# Fitting a nanobody to acetone carboxylase subunit gamma

How do you grip a surface that is partly oily and partly charged? Burying a nonpolar side chain is usually rewarded, but burying a carboxylate strips away water that a binding partner has to replace. This site on the gamma subunit of bacterial acetone carboxylase has both kinds of group close together.

Target sequence: MNNQQMEEYKLLVEGQLPWPQTKNLMSSYKDRDRFFKILEIYQDKVEWDEKILLPIGEHLFIVQKGNQRIVKCTCGHEFGDYRKNWKFQAVLRLRNTVEDLESIYPHSDVCDPSWMEIREFICPGCGTLLEIEACSPGFPITFDFCPDLEGFYSEWLNHPL

Starting nanobody sequence: EVQLQASGGGLVQAGGSLRLSCAASGSVRKVNLWAWYRQSPGKERELVAKSLNGRTYYADSVKGRFTISNDAAKNTVDLQMNSLKPEDTAVYYCNALVVYREGGRLDPGFVWGQGTQVTVSS

Predicted complex (target, then binder):
């Protein structure tokens, strides 16, 4: 897998690739097969049985659990329905003091805690760092990725859920 | 790795305008924060402008004359510099806080661009 293909996969997984471009990528049968092979690789590495439908991070997956589609960590921790922001079920660790920010970014005027904070989202089950964001204090917790999962499977993969 | 590439510098007469541009390339997934710094000979690098989530800051010496703007889809930031003064003569550097993957783990990091010379003649 080359760097260009990896970047296209990252855009697709993050919901940043527009549907017409996504559909044109599906004309390459190779890309569909590669996606399912990647899912098999992830499935073989996890110890739980729910079928992985889409990776949304290095340690986070959308899985099928009965009639529900939930966000689940490699460790098995469940974050609930994938259409809701999983970050609200994570442990939030704030880096918002002068000491915190200077230890990360010494000599930087951009890292004043009155202007920005670093948010770390941690799995409550295993302690894995799942996501980092830099935001102004009081800026809402972002929901970076909410895919059209059924459209992706039916239209791009030609494999309806 | 992530790289920042700045452009748009040059020689301009006092009262003129320049537009600097900086682009992020490489394995960057998103840029959270953009900044422009400048450095005159014999002085420390100083913050000129920064942008985070639509919130902007400007140094007092450039307020009202400079405008920072970014394009998240292109991972670029611009600095529009109007009403330039000889005191604005400096090497201008872009800087960004990026989130990227290094060896399979998520990491934040600051990345610096190469400087671009701005010279304002009287």

All structures and binding changes here come from a computational model, and none is measured. Numbering runs sequentially along each chain, not by an antibody scheme. Each trial makes its swaps in the best design so far.

## The binding loops and their edges

Trial 1 is R55Y, in CDR2. According to the prediction, this variant binds the target worse than the starting design. The nanobody's Arg55 lies against target Trp115, but the tyrosine version yields no reliable pose, so contacts cannot explain the loss.

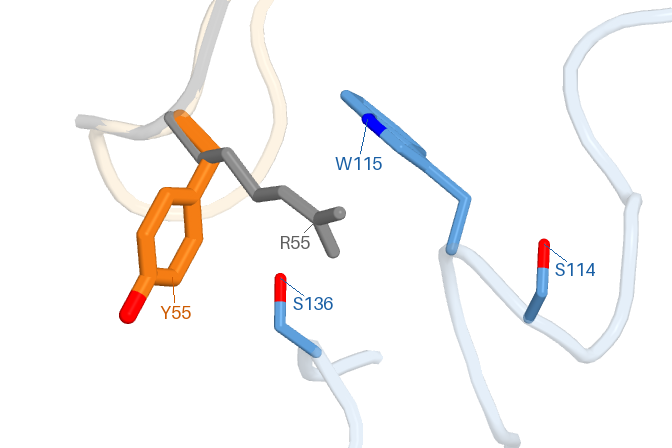
R55Y laid onto the earlier pose near target Trp115 and Ser136, with the old side chain gray, the new one orange and target residues blue. In every panel, a dashed line is a polar contact in that particular model; a bond that most other predictions lack is treated as absent in the text.

Trial 2 pairs R29T in CDR1 with G104R in CDR3. For this variant, predicted affinity falls. Originally Arg29 only brushes target Glu14 and Gln16, and Gly104 grazes target Glu58. The new complex cannot be placed with confidence, and neither swap can be blamed alone.

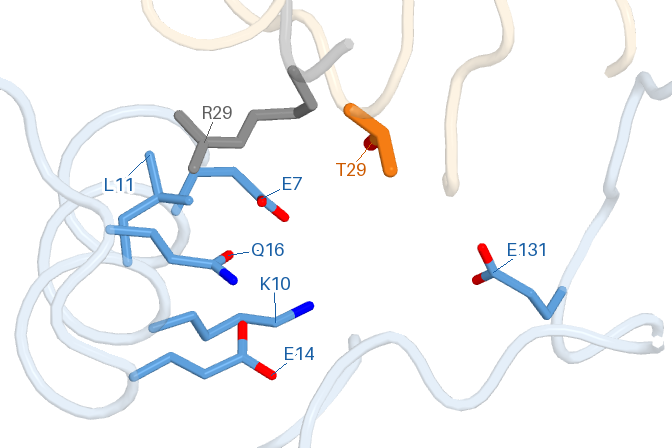
R29T near target Glu14, Gln16 and Glu131.

Trial 3, L97N in CDR3, comes out as a computed loss in affinity. Leu97 rests on target Tyr105, while the variant has no dependable pose. A polar amide plausibly makes a poorer neighbour for that ring. The starting design stands.

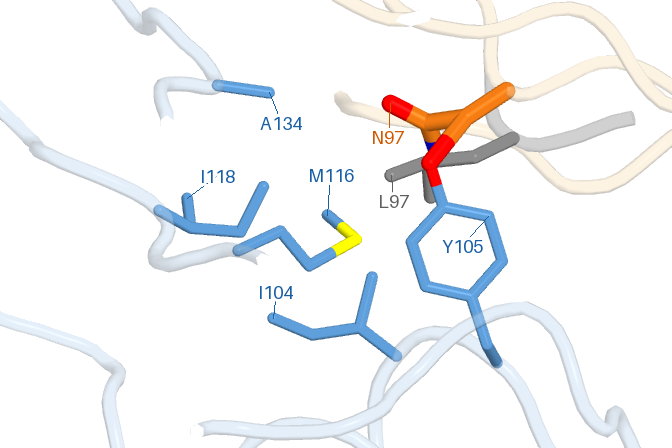
L97N among target Ile104, Tyr105 and Met116.

## Around target Trp115, Glu58 and Ile132

Trial 4 combines Y57K in CDR2 with R101N in CDR3. With both in place, the target is predicted to be engaged better than by the starting design. Tyr57 hardly reached target Trp115, whereas Lys57 lies against it. Arg101 skimmed target Glu14, whereas Asn101 meets target Pro18 and hydrogen-bonds to Glu58.

Elsewhere, the nanobody's Arg29 gains contact with target Pro20 and a salt bridge to Glu58, although its Lys50 and Pro108 lose contacts. Either swap could drive the gain, and both are carried forward.

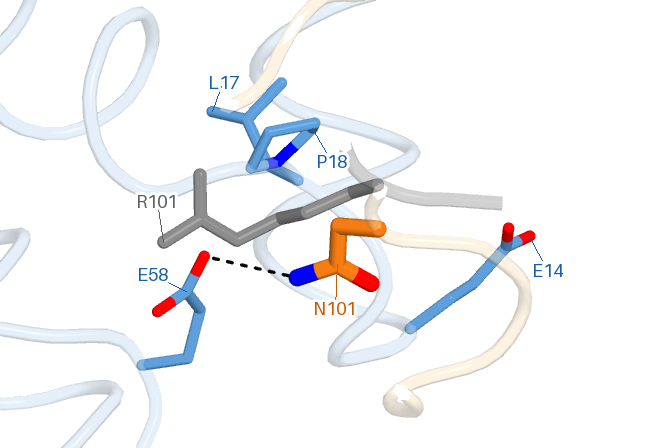
R101N near target Glu14, Pro18 and Glu58.

Trial 5 puts N32I in CDR1, which produces tighter modelled binding than the best design so far. Asn32 touched target Glu133 and Ala134, while Ile32 settles against Ile132 and Ala134. A hydrocarbon side chain probably suits these nonpolar strand residues better than an amide. The nanobody's Gly104 also gains a backbone hydrogen bond to target His59. The swap is kept.

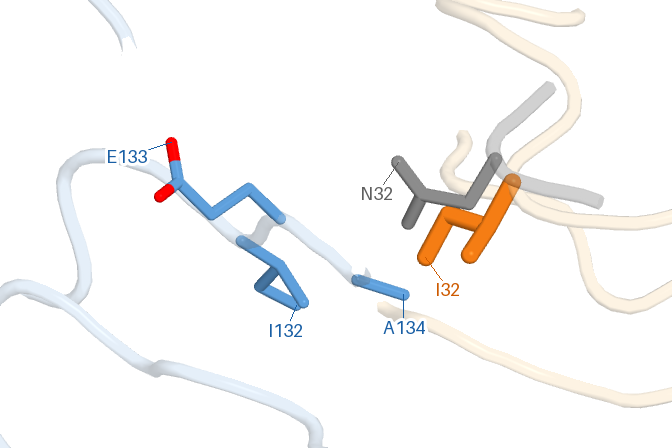
N32I beside target Ile132, Glu133 and Ala134.

Under trial 6's swap, R29S, interaction with the target is expected to be strongly disfavoured. Arg29 now forms salt bridges with target Glu58 and Glu131, while serine merely grazes target Pro20. It apparently lacks both the reach and the charge that this acidic patch needs.

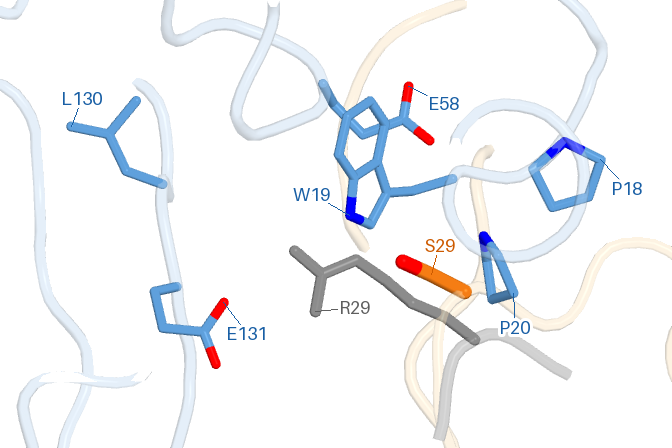
R29S near target Pro20, Glu58 and Glu131.

Trial 7 joins R29S to the reversion I32N. According to the prediction, the pair binds far worse than the best design so far. Ser29 finds no lasting partner, and Asn32 keeps target Ala134 but leaves Ile132. The pose shifts, and the nanobody's Lys30 and Asn53 lose hydrogen bonds to that strand's backbone.

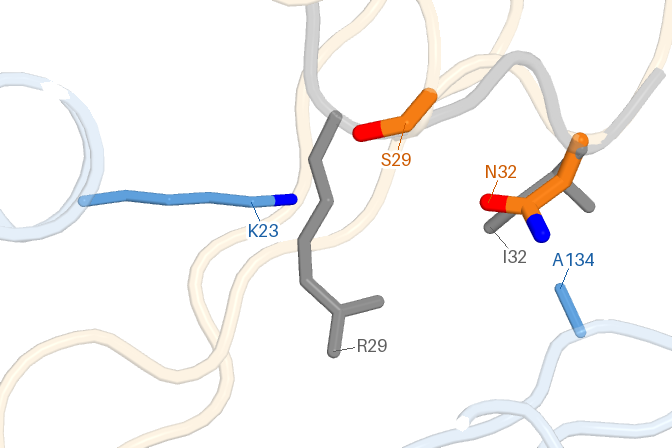
R29S and I32N with target Lys23 and Ala134, the old binder laid onto the new pose.

Trial 8 is L52W, in CDR2, and computed affinity falls steeply. Leu52 nestles among target Trp115, Met116, Ala134 and Cys135. No trustworthy pose emerges for tryptophan, whose double ring may simply be too large for the space.

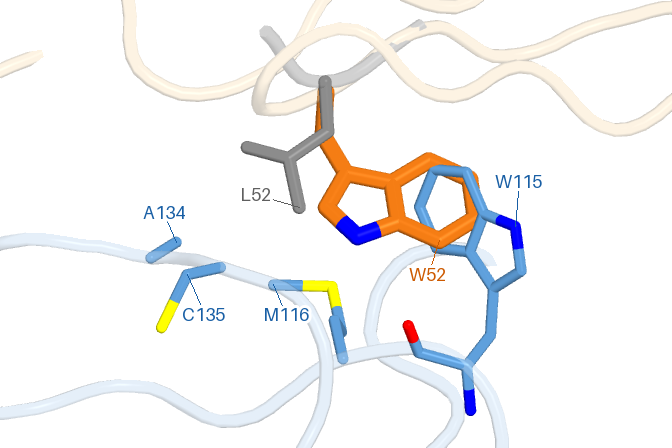
L52W laid onto the earlier pose among target Trp115, Met116, Ala134 and Cys135.

## The target loop from Pro106 to Trp115

Trial 9, N95Y at the base of CDR3, registers a predicted gain in affinity. Asn95 scarcely reached target Val110, but Tyr95 presses against it, suggesting that the ring covers nonpolar surface the amide left open. The nanobody's Phe110 also picks up target Pro106. Tyr95 joins the best design so far.

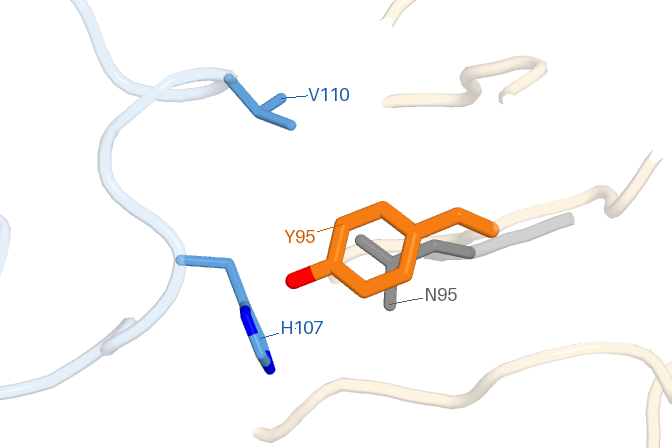
N95Y beside target His107 and Val110.

Trial 10 makes two CDR3 swaps, V99A and F110R. With these in place, the modelled target is engaged far worse. Val99 leaned on target Ile132, which the shorter alanine only skims. Arg110 still meets target Pro106, but offers a charged group in place of an aromatic ring. The nanobody's Arg29 and Asn101 also lose packing. The two swaps' shares of the loss cannot be separated.

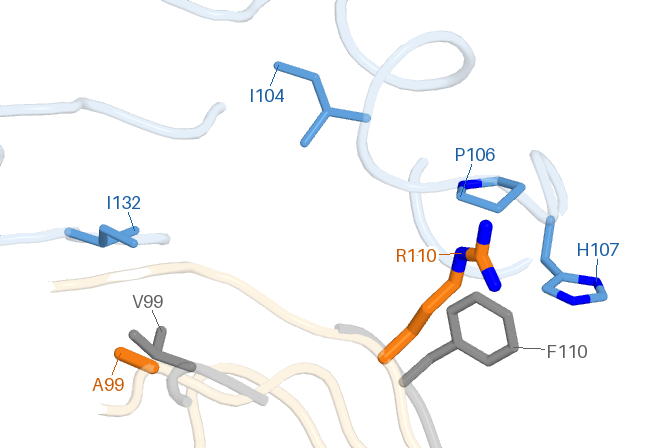
V99A and F110R near target Pro106, His107 and Ile132.

Trial 11's R55D, compared with the best design so far, produces roughly equivalent predicted binding. Arg55 contacts and hydrogen-bonds to both target Trp115 and Ser136, while Asp55 retains just a hydrogen bond to Ser136. Gains elsewhere may compensate, including a hydrogen bond from the nanobody's Lys50 to the backbone of target Asp109. Positive charge seems dispensable here, but without an improvement Arg55 stays.

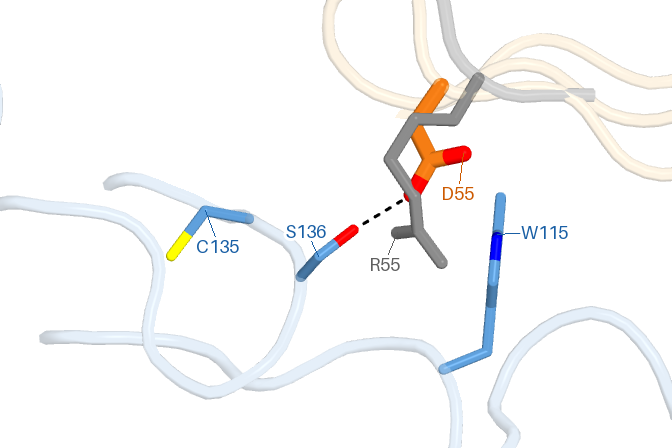
R55D beside target Trp115, Cys135 and Ser136.

## The target strand and its acidic neighbours

Trial 12 tests I32N alone. Under this swap, interaction is predicted to be heavily disfavoured. In the current model Ile32 rests on target Tyr105, whereas Asn32 touches Ala134. A salt bridge from the nanobody's Lys57 to target Asp112 also disappears. The result mirrors trial 5 and points to a nonpolar preference at position 32.

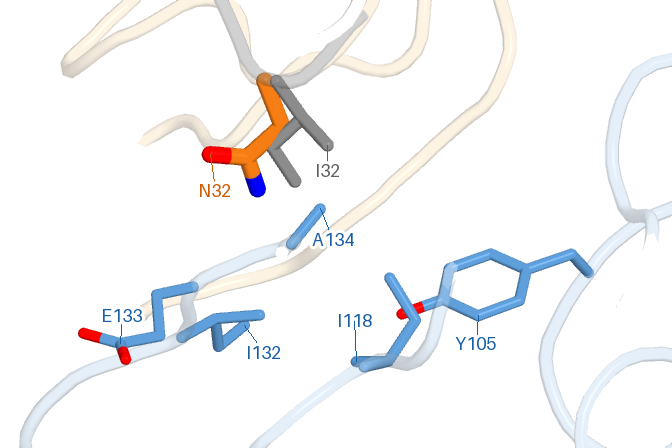
I32N among target Tyr105, Ile132 and Ala134.

Trial 13 is N101D, which according to the prediction binds worse than the best design so far. Asn101 hydrogen-bonds to target Glu58 and touches Pro18. Aspartate has almost the same shape, but trades the amide's hydrogen-bond donor for a negative charge beside Glu58. Repulsion is the likely cost.

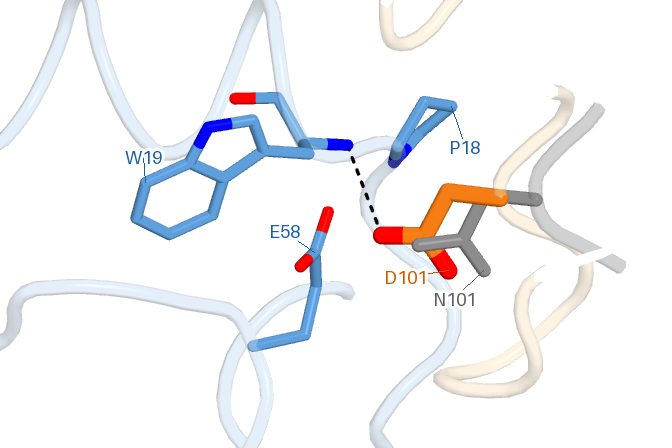
N101D near target Pro18, Trp19 and Glu58.

Trial 14 combines R29F with I32N, and expected affinity drops sharply. Phe29 finds target Trp19 but gives up arginine's salt bridges to Glu58 and Glu131. Asn32 again trades target Tyr105 for Ala134. Because I32N is so costly alone, phenylalanine's own effect remains uncertain.

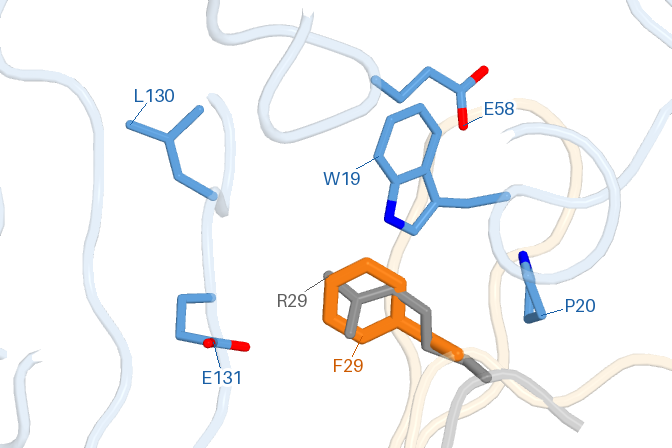
R29F near target Trp19, Glu58 and Glu131.

Trial 15, G104P, brings a large computed loss in affinity. The backbone hydrogen bond to target His59 survives, so the local contact does not explain it. Proline may restrict the shape of CDR3, which would fit the nanobody's Asn101 slipping off target Pro18.

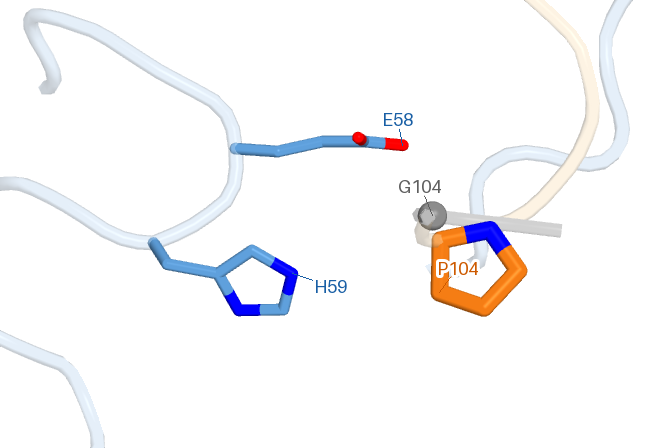
G104P beside target Glu58 and His59.

Trial 16 is I32L. With leucine in place, the target is predicted to be engaged better than by the best design so far. Where Ile32 met target Tyr105, Leu32 lies along Ile132, Glu133 and Ala134. Branching one carbon farther from the backbone may let it fit the strand more closely. The nanobody also gains contacts with target His107, Asp109 and Leu130, while losing the salt bridge to Asp112. The swap is kept.

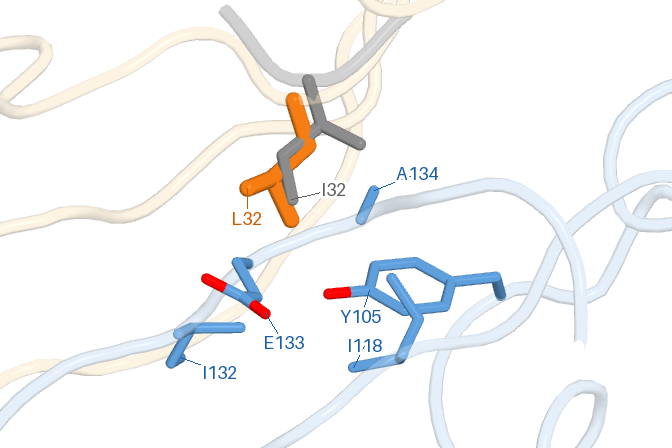
I32L among target Tyr105, Ile132, Glu133 and Ala134.

## The interface as a whole

The best design overall carries N32L, Y57K, N95Y and R101N, and is predicted to bind far better than the start, with a confidently modelled interface.

Final sequence: EVQLQASGGGLVQAGGSLRLSCAASGSVRKVLLWAWYRQSPGKERELVAKSLNGRTKYADSVKGRFTISNDAAKNTVDLQMNSLKPEDTAVYYCYALVVYNEGGRLDPGFVWGQGTQVTVSS

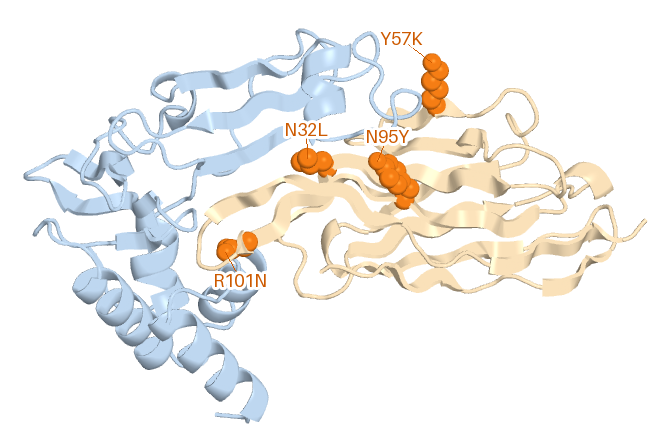
The final complex, with the target pale blue, the nanobody pale orange and side chains that differ from the start as orange spheres.

The predictions favour nonpolar side chains of the right size along the target's strand and neighbouring loop. At nanobody position 32, leucine beats isoleucine, which beats asparagine. Leucine is also preferred to the alternatives tried at 52 and 97, and tyrosine at 95 covers target His107 and Val110. Val99 and Phe110 look worth keeping, though they were only changed together.

At the acidic patch, the predictions favour a long, positive Arg29 reaching target Glu58 and Glu131, a neutral hydrogen-bond donor at nanobody position 101, and glycine at 104. Target Trp115 is flanked by the nanobody's Lys50, Arg55 and Lys57, with aspartate tolerated at 55.

The choices predicted to weaken the nanobody's grip are an amide at 32 or 97, serine at 29, tryptophan at 52, tyrosine at 55, a negative charge at 101 and proline at 104.